# Design review: a minibinder against a Rhizobiaceae adenylyltransferase

The target is a molybdopterin/thiamine biosynthesis adenylyltransferase from Rhizobiaceae, possibly a single domain of the full protein.

Target sequence: MFALHSPSVVPGKKGCLVSATQNFDHFEYVKDWNRARRFSTIDDALRAKEGSRHIVNPISLEEWERL

Starting binder, 94 residues: SLEIALVRANMDLARRALEVLIATARSGKIVTLPGITFKSISEMREYIEKVENYLTYLEYNRPRFAREFPKPGEFERQLNEIKSLVTEAKKLVQ

Predicted starting complex, target first:
């Protein structure tokens, strides 16, 4: 499982993930894996990255948990 | 754009944090900025690795950042400065 990640250099912070949904509050990024748009393959995540206005990279669940 | 503003803020923070880290490592005295303090060599090594990972993200998206930063050459100058600071920091805390 993969998501799209905007990293951070703030100590103790993982950064944020592209949201699975836009809602009334217009949240584009979330900090919770379960609220993030998720992809089953890295190729699908790369395709979504290339079509996105967001400047983000694919990240696996395992990588996210280690941050 | 919001993404460019966010990246510029992160690059500025990384530069300032590495300067604090280097000053702390050289003097043996705690040097601080608001929200930025390194209390051990372990914390310094962790932060250097965090910035190295951020540099990988910057390199992966380099053509877009070079094109979209508001001033010509700004991204490359800031990127090179952070790389130089990482190199110096690693020498001090290895």
């Amino acid at each position: 499982m993969f998501a799209l990640h905007s990293p951070s250099v703030v100590p103790g912070k993982k950064g944020c993930l592209v949201s699975a949904t836009q809602n009334f509050d217009h949240f584009e990024y979330v900090k919770d894996w379960n609220r993030a748009r998720r992809f089953s393959t890295i190729d699908d995540a790369l395709r979504a990255k290339e079509g996105s206005r967001h400047i983000v990279n694919p990240i696996s669940l395992e990588e996210w948990e280690r941050l | 754009s919001l993404e460019i503003a966010l990246v510029r803020a992160n690059m500025d923070l990384a530069r300032r944090a590495l300067e604090v880290l280097i000053a702390t490592a050289r003097s043996g005295k705690i040097v601080t900025l608001p929200g930025i303090t390194f209390k051990s060599i372990s914390e310094m090594r962790e932060y250097i690795e965090k910035v190295e990972n951020y540099l990988t993200y910057l390199e992966y998206n380099r053509p877009r950042f070079a094109r979209e930063f508001p001033k010509p050459g700004e991204f490359e100058r800031q990127l090179n400065e952070i790389k130089s600071l990482v190199t110096e920091a690693k020498k001090l805390v290895q």

The site is mostly loop and centres on two stretches of the target. One runs from H5 to K13 and presents the nonpolar P7, V9, V10 and P11. The other runs from S52 to N57 and includes R53, H54 and I55. Target Y29 and the helical K49 also contribute.

The binder meets this surface with two helices. Its N10, L13 and A14 on helix 1 and Y47, K50 and Y54 on helix 2 gather around target V9. Its E3 on helix 1 and Y57, N61, R64 and F65 on helix 2 gather around target I55.

All structures and outcomes described here are computed predictions that no measurement has verified. Each candidate is made from the best design so far, called the template, and compared with it.

## Candidate 1: Y to H at position 47

With Y changed to H at position 47, the binder is predicted to grip the target far more loosely than the template does. Binder Y47, on helix 2, hydrogen bonds to the backbone of target V9 and rests against V9 and P11. Histidine is shorter and more polar, so it probably cannot reach the same backbone while covering those nonpolar side chains. The variant has no reliable placement on the target, and Y47 stays.

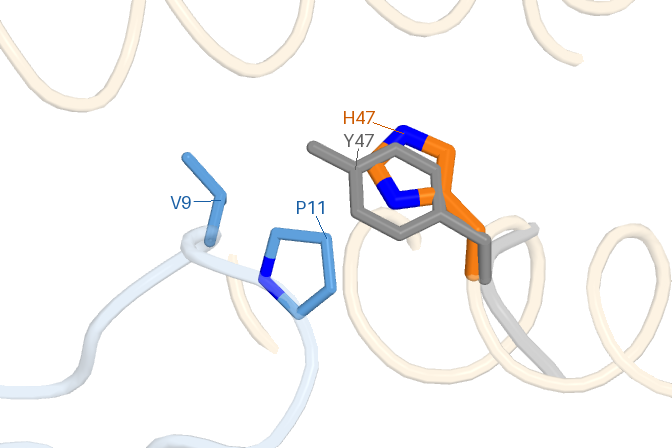
Y to H at position 47, overlaid on the template's pose, with the old side chain in gray, the new one in orange and target V9 and P11 in blue. Here and below, any dashes link polar atoms that lie close in one sampled model; the description keeps to bonds found in a majority of the models.

## Candidate 2: L to I at position 6 and K to V at position 50

The computed verdict on L to I at position 6 with K to V at position 50 is strongly detrimental. Binder L6, on helix 1, only grazes target S6. Binder K50, on helix 2, lies against target V9 and hydrogen bonds to the backbone of K13. Valine cannot make that bond, and both new residues are beta-branched, which helices tend to disfavor. The complex is too uncertain to show which mutation does the harm, and neither is kept.

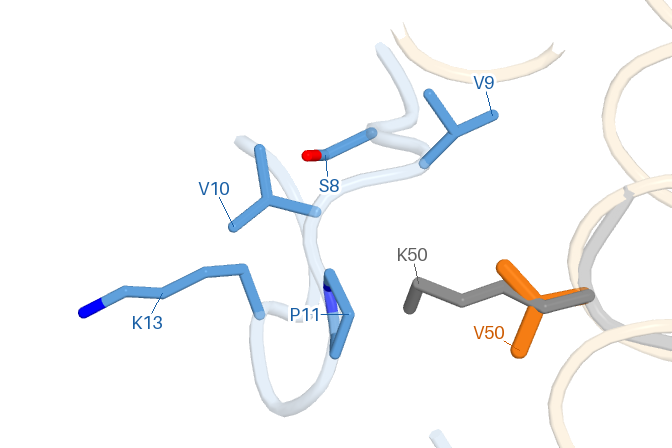
K to V at position 50, overlaid on the template's pose beside target S8 to P11 and K13.

## Candidate 3: E to S at position 3 and N to T at position 61

There is reason to expect that E to S at position 3 with N to T at position 61 makes binding much weaker. Binder E3 hydrogen bonds to target Y29 and H54 and touches H54 and I55, though it sits near the like-charged E28. Binder N61 hydrogen bonds to target K49 and N57 and touches I55. The replacements may lack the reach for these partners, but no dependable pose emerges and their effects cannot be separated. The template is unchanged.

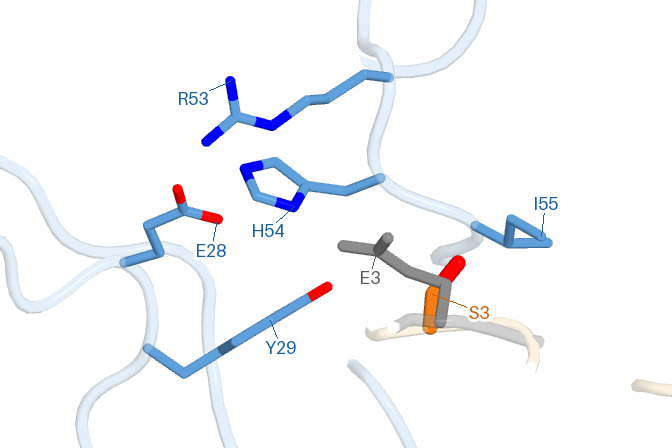
E to S at position 3, overlaid on the template's pose near target E28, Y29, H54 and I55.

## Candidate 4: E to L at position 3 and Y to F at position 57

Once E to L at position 3 and Y to F at position 57 are made, the modelled grip is far looser. Leucine cannot form the side-chain hydrogen bonds of binder E3. Binder Y57 sits against target P7 and I55 and bonds to the I55 backbone; phenylalanine keeps its ring but lacks the hydroxyl. The binder finds no clear position, and this pair alone cannot tell which loss matters. The candidate is dropped.

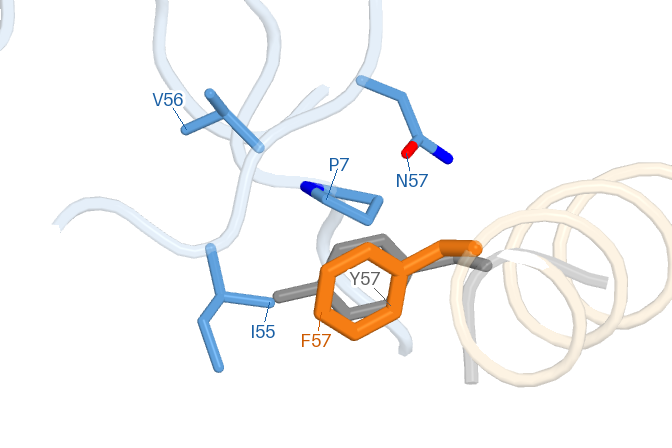
Y to F at position 57, with target P7, I55, V56 and N57.

## Candidate 5: Y to H at position 54

For Y to H at position 54, the predicted effect is highly detrimental. Binder Y54, on helix 2, spreads its ring across target P7, S8 and V9. Aromatic rings stack well against proline, and the smaller, more polar histidine plausibly covers this patch less well. Its own contacts cannot be modelled with confidence, and Y54 is retained.

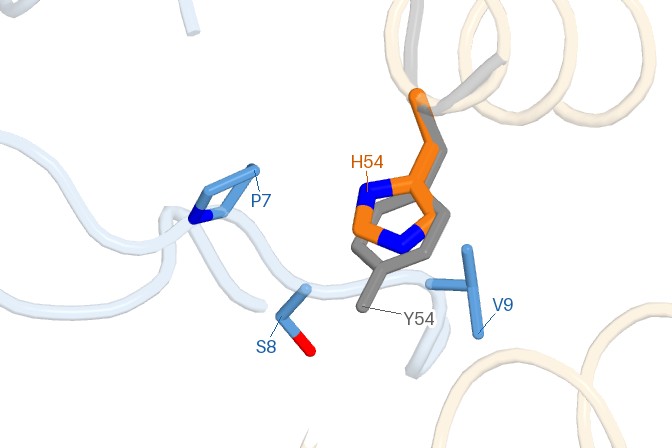
Y to H at position 54, overlaid on the template's pose against target P7, S8 and V9.

## Candidate 6: Y to F at position 60

Changing Y to F at position 60 is expected to make binding stronger. Binder Y60, on helix 2, touches target K49 and N57 without hydrogen bonding to either, and F60 keeps the contact with N57. Removing a hydroxyl with no partner on the target may lower the cost of shedding water, although no new contact explains the gain. This candidate becomes the template.

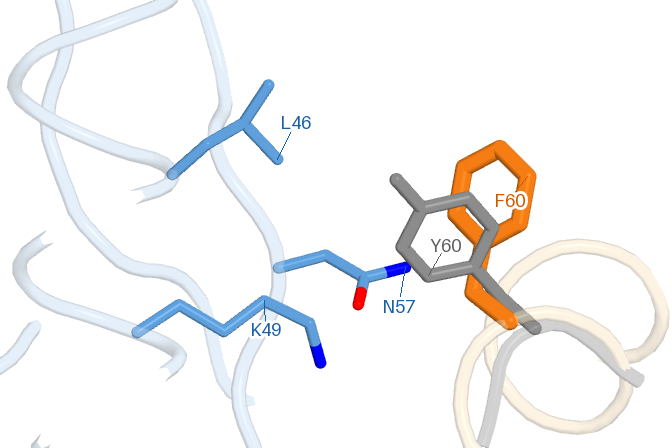
Y to F at position 60, with target L46, K49 and N57.

## Candidate 7: K to E at position 50

With K changed to E at position 50, the binder is predicted to hold the target more loosely. Binder K50 touches target V9 and bonds to the K13 backbone, presumably as a donor, a role glutamate cannot fill. The variant docks differently, with E50 touching target H54 and I55 and hydrogen bonding to H54 and the I55 backbone. These new contacts apparently do not make up for the original arrangement, and K50 stays.

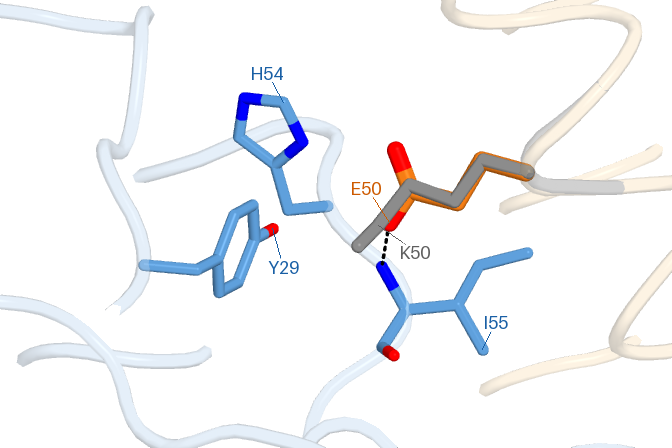
K to E at position 50, with the old binder overlaid on the new pose near target Y29, H54 and I55.

## Candidate 8: F to M at position 65

The computed verdict on F to M at position 65 is beneficial. Both side chains reach from helix 2 to target I55. Elsewhere, binder I4 gains contact with I55, while binder Y54 loses contact with target S8. Flexible methionine may fit around the branched isoleucine better than a rigid ring does, letting helix 1 approach. M65 joins F60 in the template.

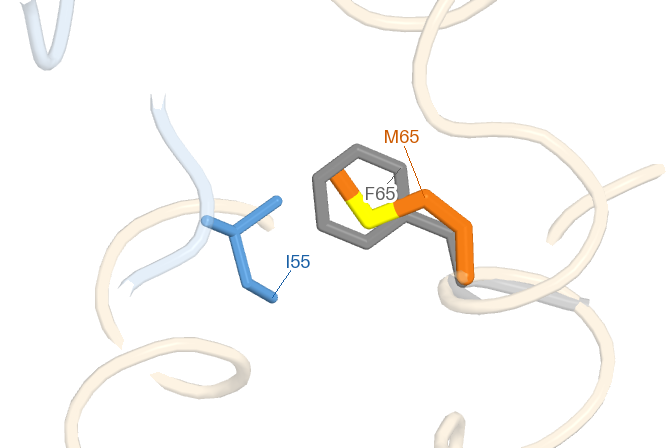
F to M at position 65, beside target I55.

## Candidate 9: Y to E at position 57 and E to K at position 68

There is reason to expect much weaker binding from Y to E at position 57 with E to K at position 68. The first mutation replaces the ring lying against target P7 and I55 with a charge, which is likely costly to bury. Binder E68, further along helix 2, only brushes I55. Position 57 is thus the likelier cause, but the mutations are not separated and the pose is unresolved. Neither is carried forward.

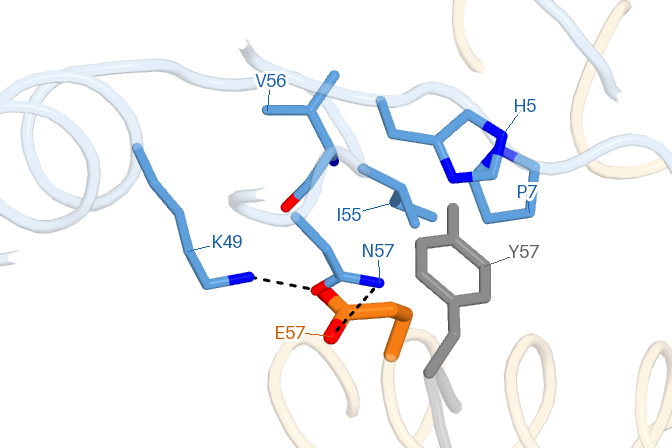
Y to E at position 57, with target residues including P7, I55, V56 and N57.

## Candidate 10: R to L at position 64

Once R is changed to L at position 64, the modelled grip is looser than the template's. Binder R64, on helix 2, hydrogen bonds to the backbone of target R53 and H54 and lies along I55. Leucine only skims those residues and has no polar tip, which probably explains the loss. Binder Y57 gains contact with target N57, but binder E3 stops packing against target Y29, and binder R67 comes near the like-charged target R53. R64 stays.

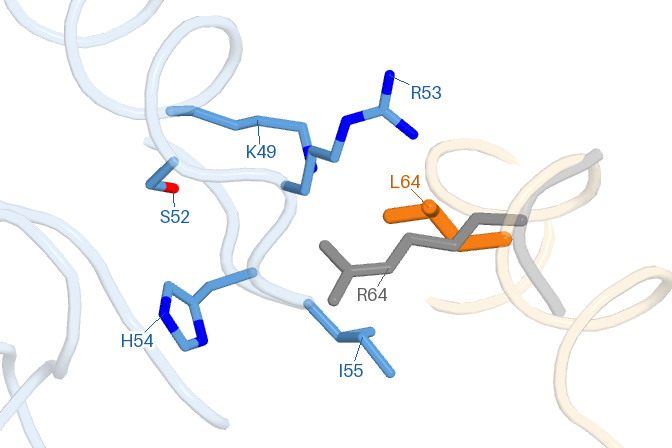
R to L at position 64, with target K49 and S52 to I55.

## Candidate 11: K to E at position 50, alongside M65

On the template that now carries M65, the predicted verdict on K to E at position 50 is strongly detrimental. The binder again shifts pose, trading the lysine's contacts with target V9 and K13 for glutamate contacts with H54 and I55. The repeat suggests that K50 helps set how helix 2 lines up on the target. The mutation is not kept.

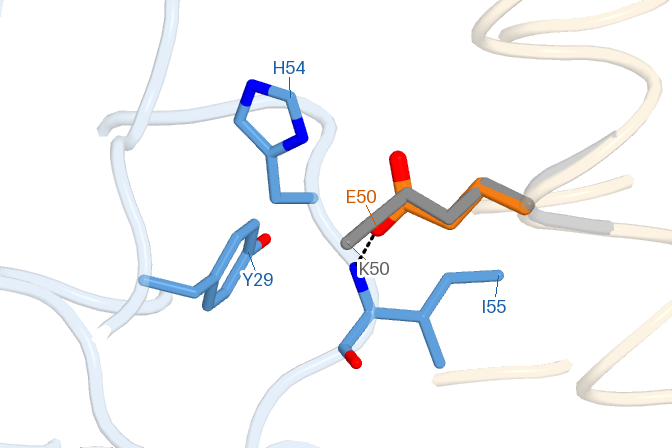
K to E at position 50, with the earlier binder laid onto the new pose beside target Y29, H54 and I55.

## Candidate 12: Y to R at position 57

Changing Y to R at position 57 is expected to weaken binding greatly. Arginine could in principle donate a hydrogen bond to the target I55 backbone, but it puts a flexible, charged group where the tyrosine ring meets P7 and I55. No trustworthy complex results. Together with candidate 9, this suggests that the patch suits neither charge. The template stands.

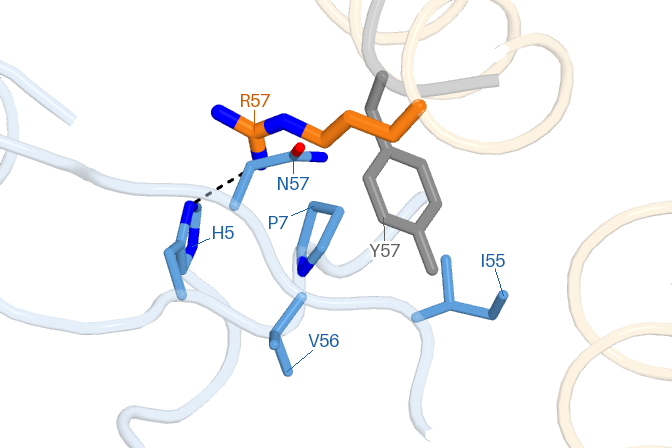
Y to R at position 57, with target H5, P7 and I55 to N57.

## Candidate 13: L to K at position 13

With L changed to K at position 13, the binder is predicted to grip far more loosely. Binder L13, on helix 1, nestles against target V9 and V10. These valine side chains offer nothing to offset a charge, so lysine probably disrupts a hydrophobic contact. The variant's placement is uncertain, and L13 stays.

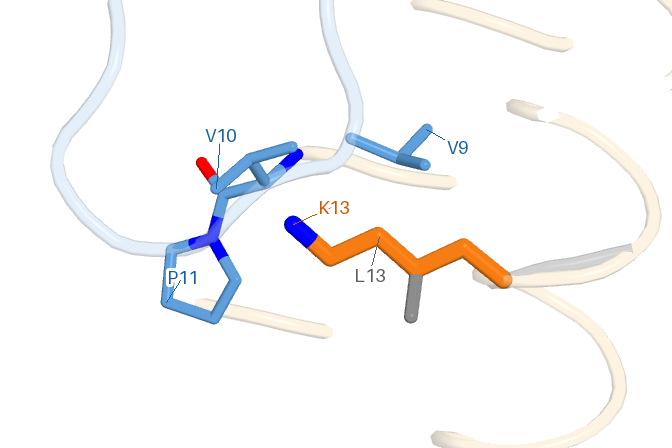
L to K at position 13, overlaid on the template's pose near target V9, V10 and P11.

## Candidate 14: R to K at position 64

The computed effect of R to K at position 64 is detrimental. Lysine keeps the contact with target I55 and the bond to the R53 backbone but loses the bond to the H54 backbone. Binder Y57 gains contact with target V56. Charge alone seems insufficient here: arginine's broad guanidinium group can bridge neighbouring backbone sites more readily than a single amine. R64 is retained.

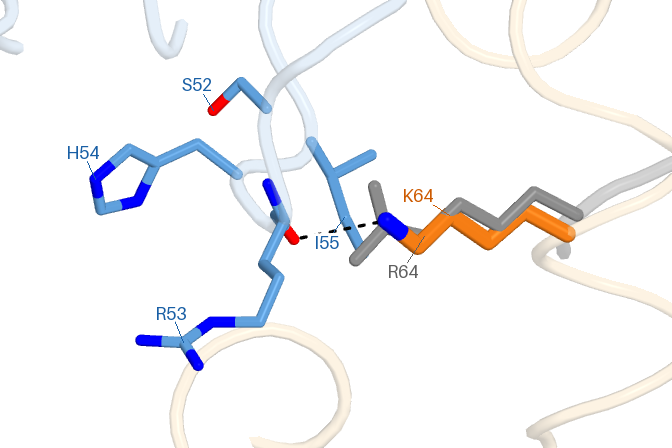
R to K at position 64, with target S52, R53, H54 and I55.

## Candidate 15: E to K at position 3

There is reason to expect that E to K at position 3 makes binding much weaker. In this template, binder E3 touches target Y29, H54 and I55 and hydrogen bonds to Y29, H54 and the I55 backbone. Lysine touches R53, H54 and I55 but makes none of those bonds. The position appears to need a hydrogen-bond acceptor with enough reach, which also fits the serine and leucine candidates. E3 stays.

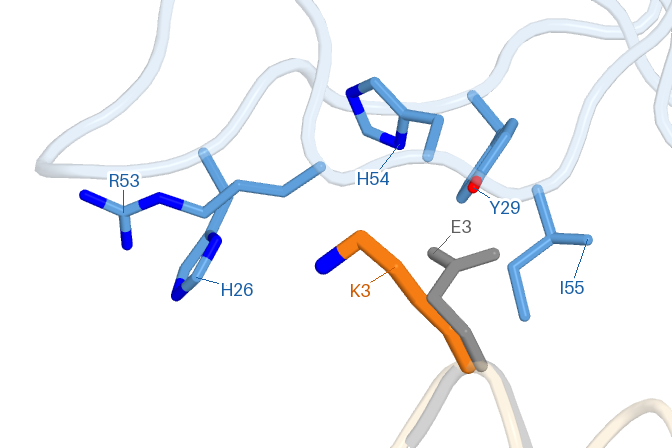
E to K at position 3, with target H26, Y29 and R53 to I55.

## Candidate 16: Y to F at position 57 and F to L at position 60

Once Y to F at position 57 and F to L at position 60 are made, the binder is predicted to grip more tightly than the template. Binder F57 gives up the bond to the target I55 backbone but touches V56 and N57 as well as P7 and I55. Binder F60 touches target L46, K49 and N57 in this template; L60 keeps the N57 contact and hydrogen bonds to K49 through its own backbone.

Elsewhere, binder V7 reaches target I55 and binder K50 bonds to the target S8 backbone, while binder N61 loses its bonds to K49 and N57. Closer packing may outweigh the lost bonds, though neither mutation can be credited alone. Both are kept. That F57 is tolerated here points to position 3 as the likelier problem in candidate 4.

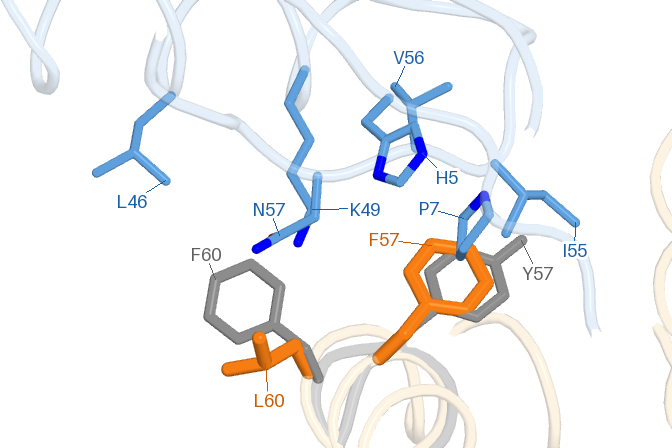
Y to F at position 57 and F to L at position 60, with target residues including P7, L46, K49 and I55 to N57.

## The resulting design

Candidate 16 is the best design overall. It differs from the start by Y to F at position 57, Y to L at position 60 and F to M at position 65. It is predicted to be far better than the starting binder, and its interface is modelled with confidence.

Final sequence: SLEIALVRANMDLARRALEVLIATARSGKIVTLPGITFKSISEMREYIEKVENYLTFLELNRPRMAREFPKPGEFERQLNEIKSLVTEAKKLVQ

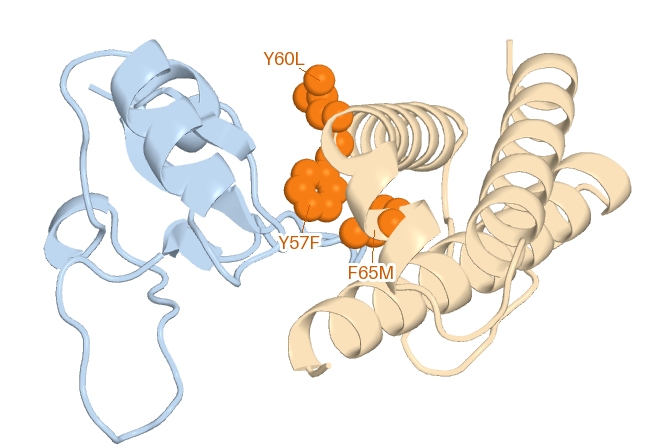
The whole final complex, with the target in pale blue, the binder in pale orange and the side chains that differ from the start as orange spheres.

## What this target wants from a binder

The predictions favor a binder that encloses target V9 and I55 in nonpolar surface and hydrogen bonds to the loop backbone around them. Near V9, that means a hydrophobic residue at binder position 13, tyrosines at 47 and 54, and a long donor such as lysine at 50. Binder N10 and A14 also contact V9 but are untested.

Near I55, the predictions favor glutamate at binder position 3 to engage target Y29 and H54, and arginine at 64 to bridge the R53 and H54 backbone. They also favor an uncharged aromatic ring at 57, a nonpolar side chain at 60 and methionine at 65. Every predicted gain comes from modest changes among these last three positions.

The changes to avoid, as modelled, are charges at binder positions 13 and 57, charge reversals at 3 and 50, histidine at 47 or 54, and shorter side chains at 64.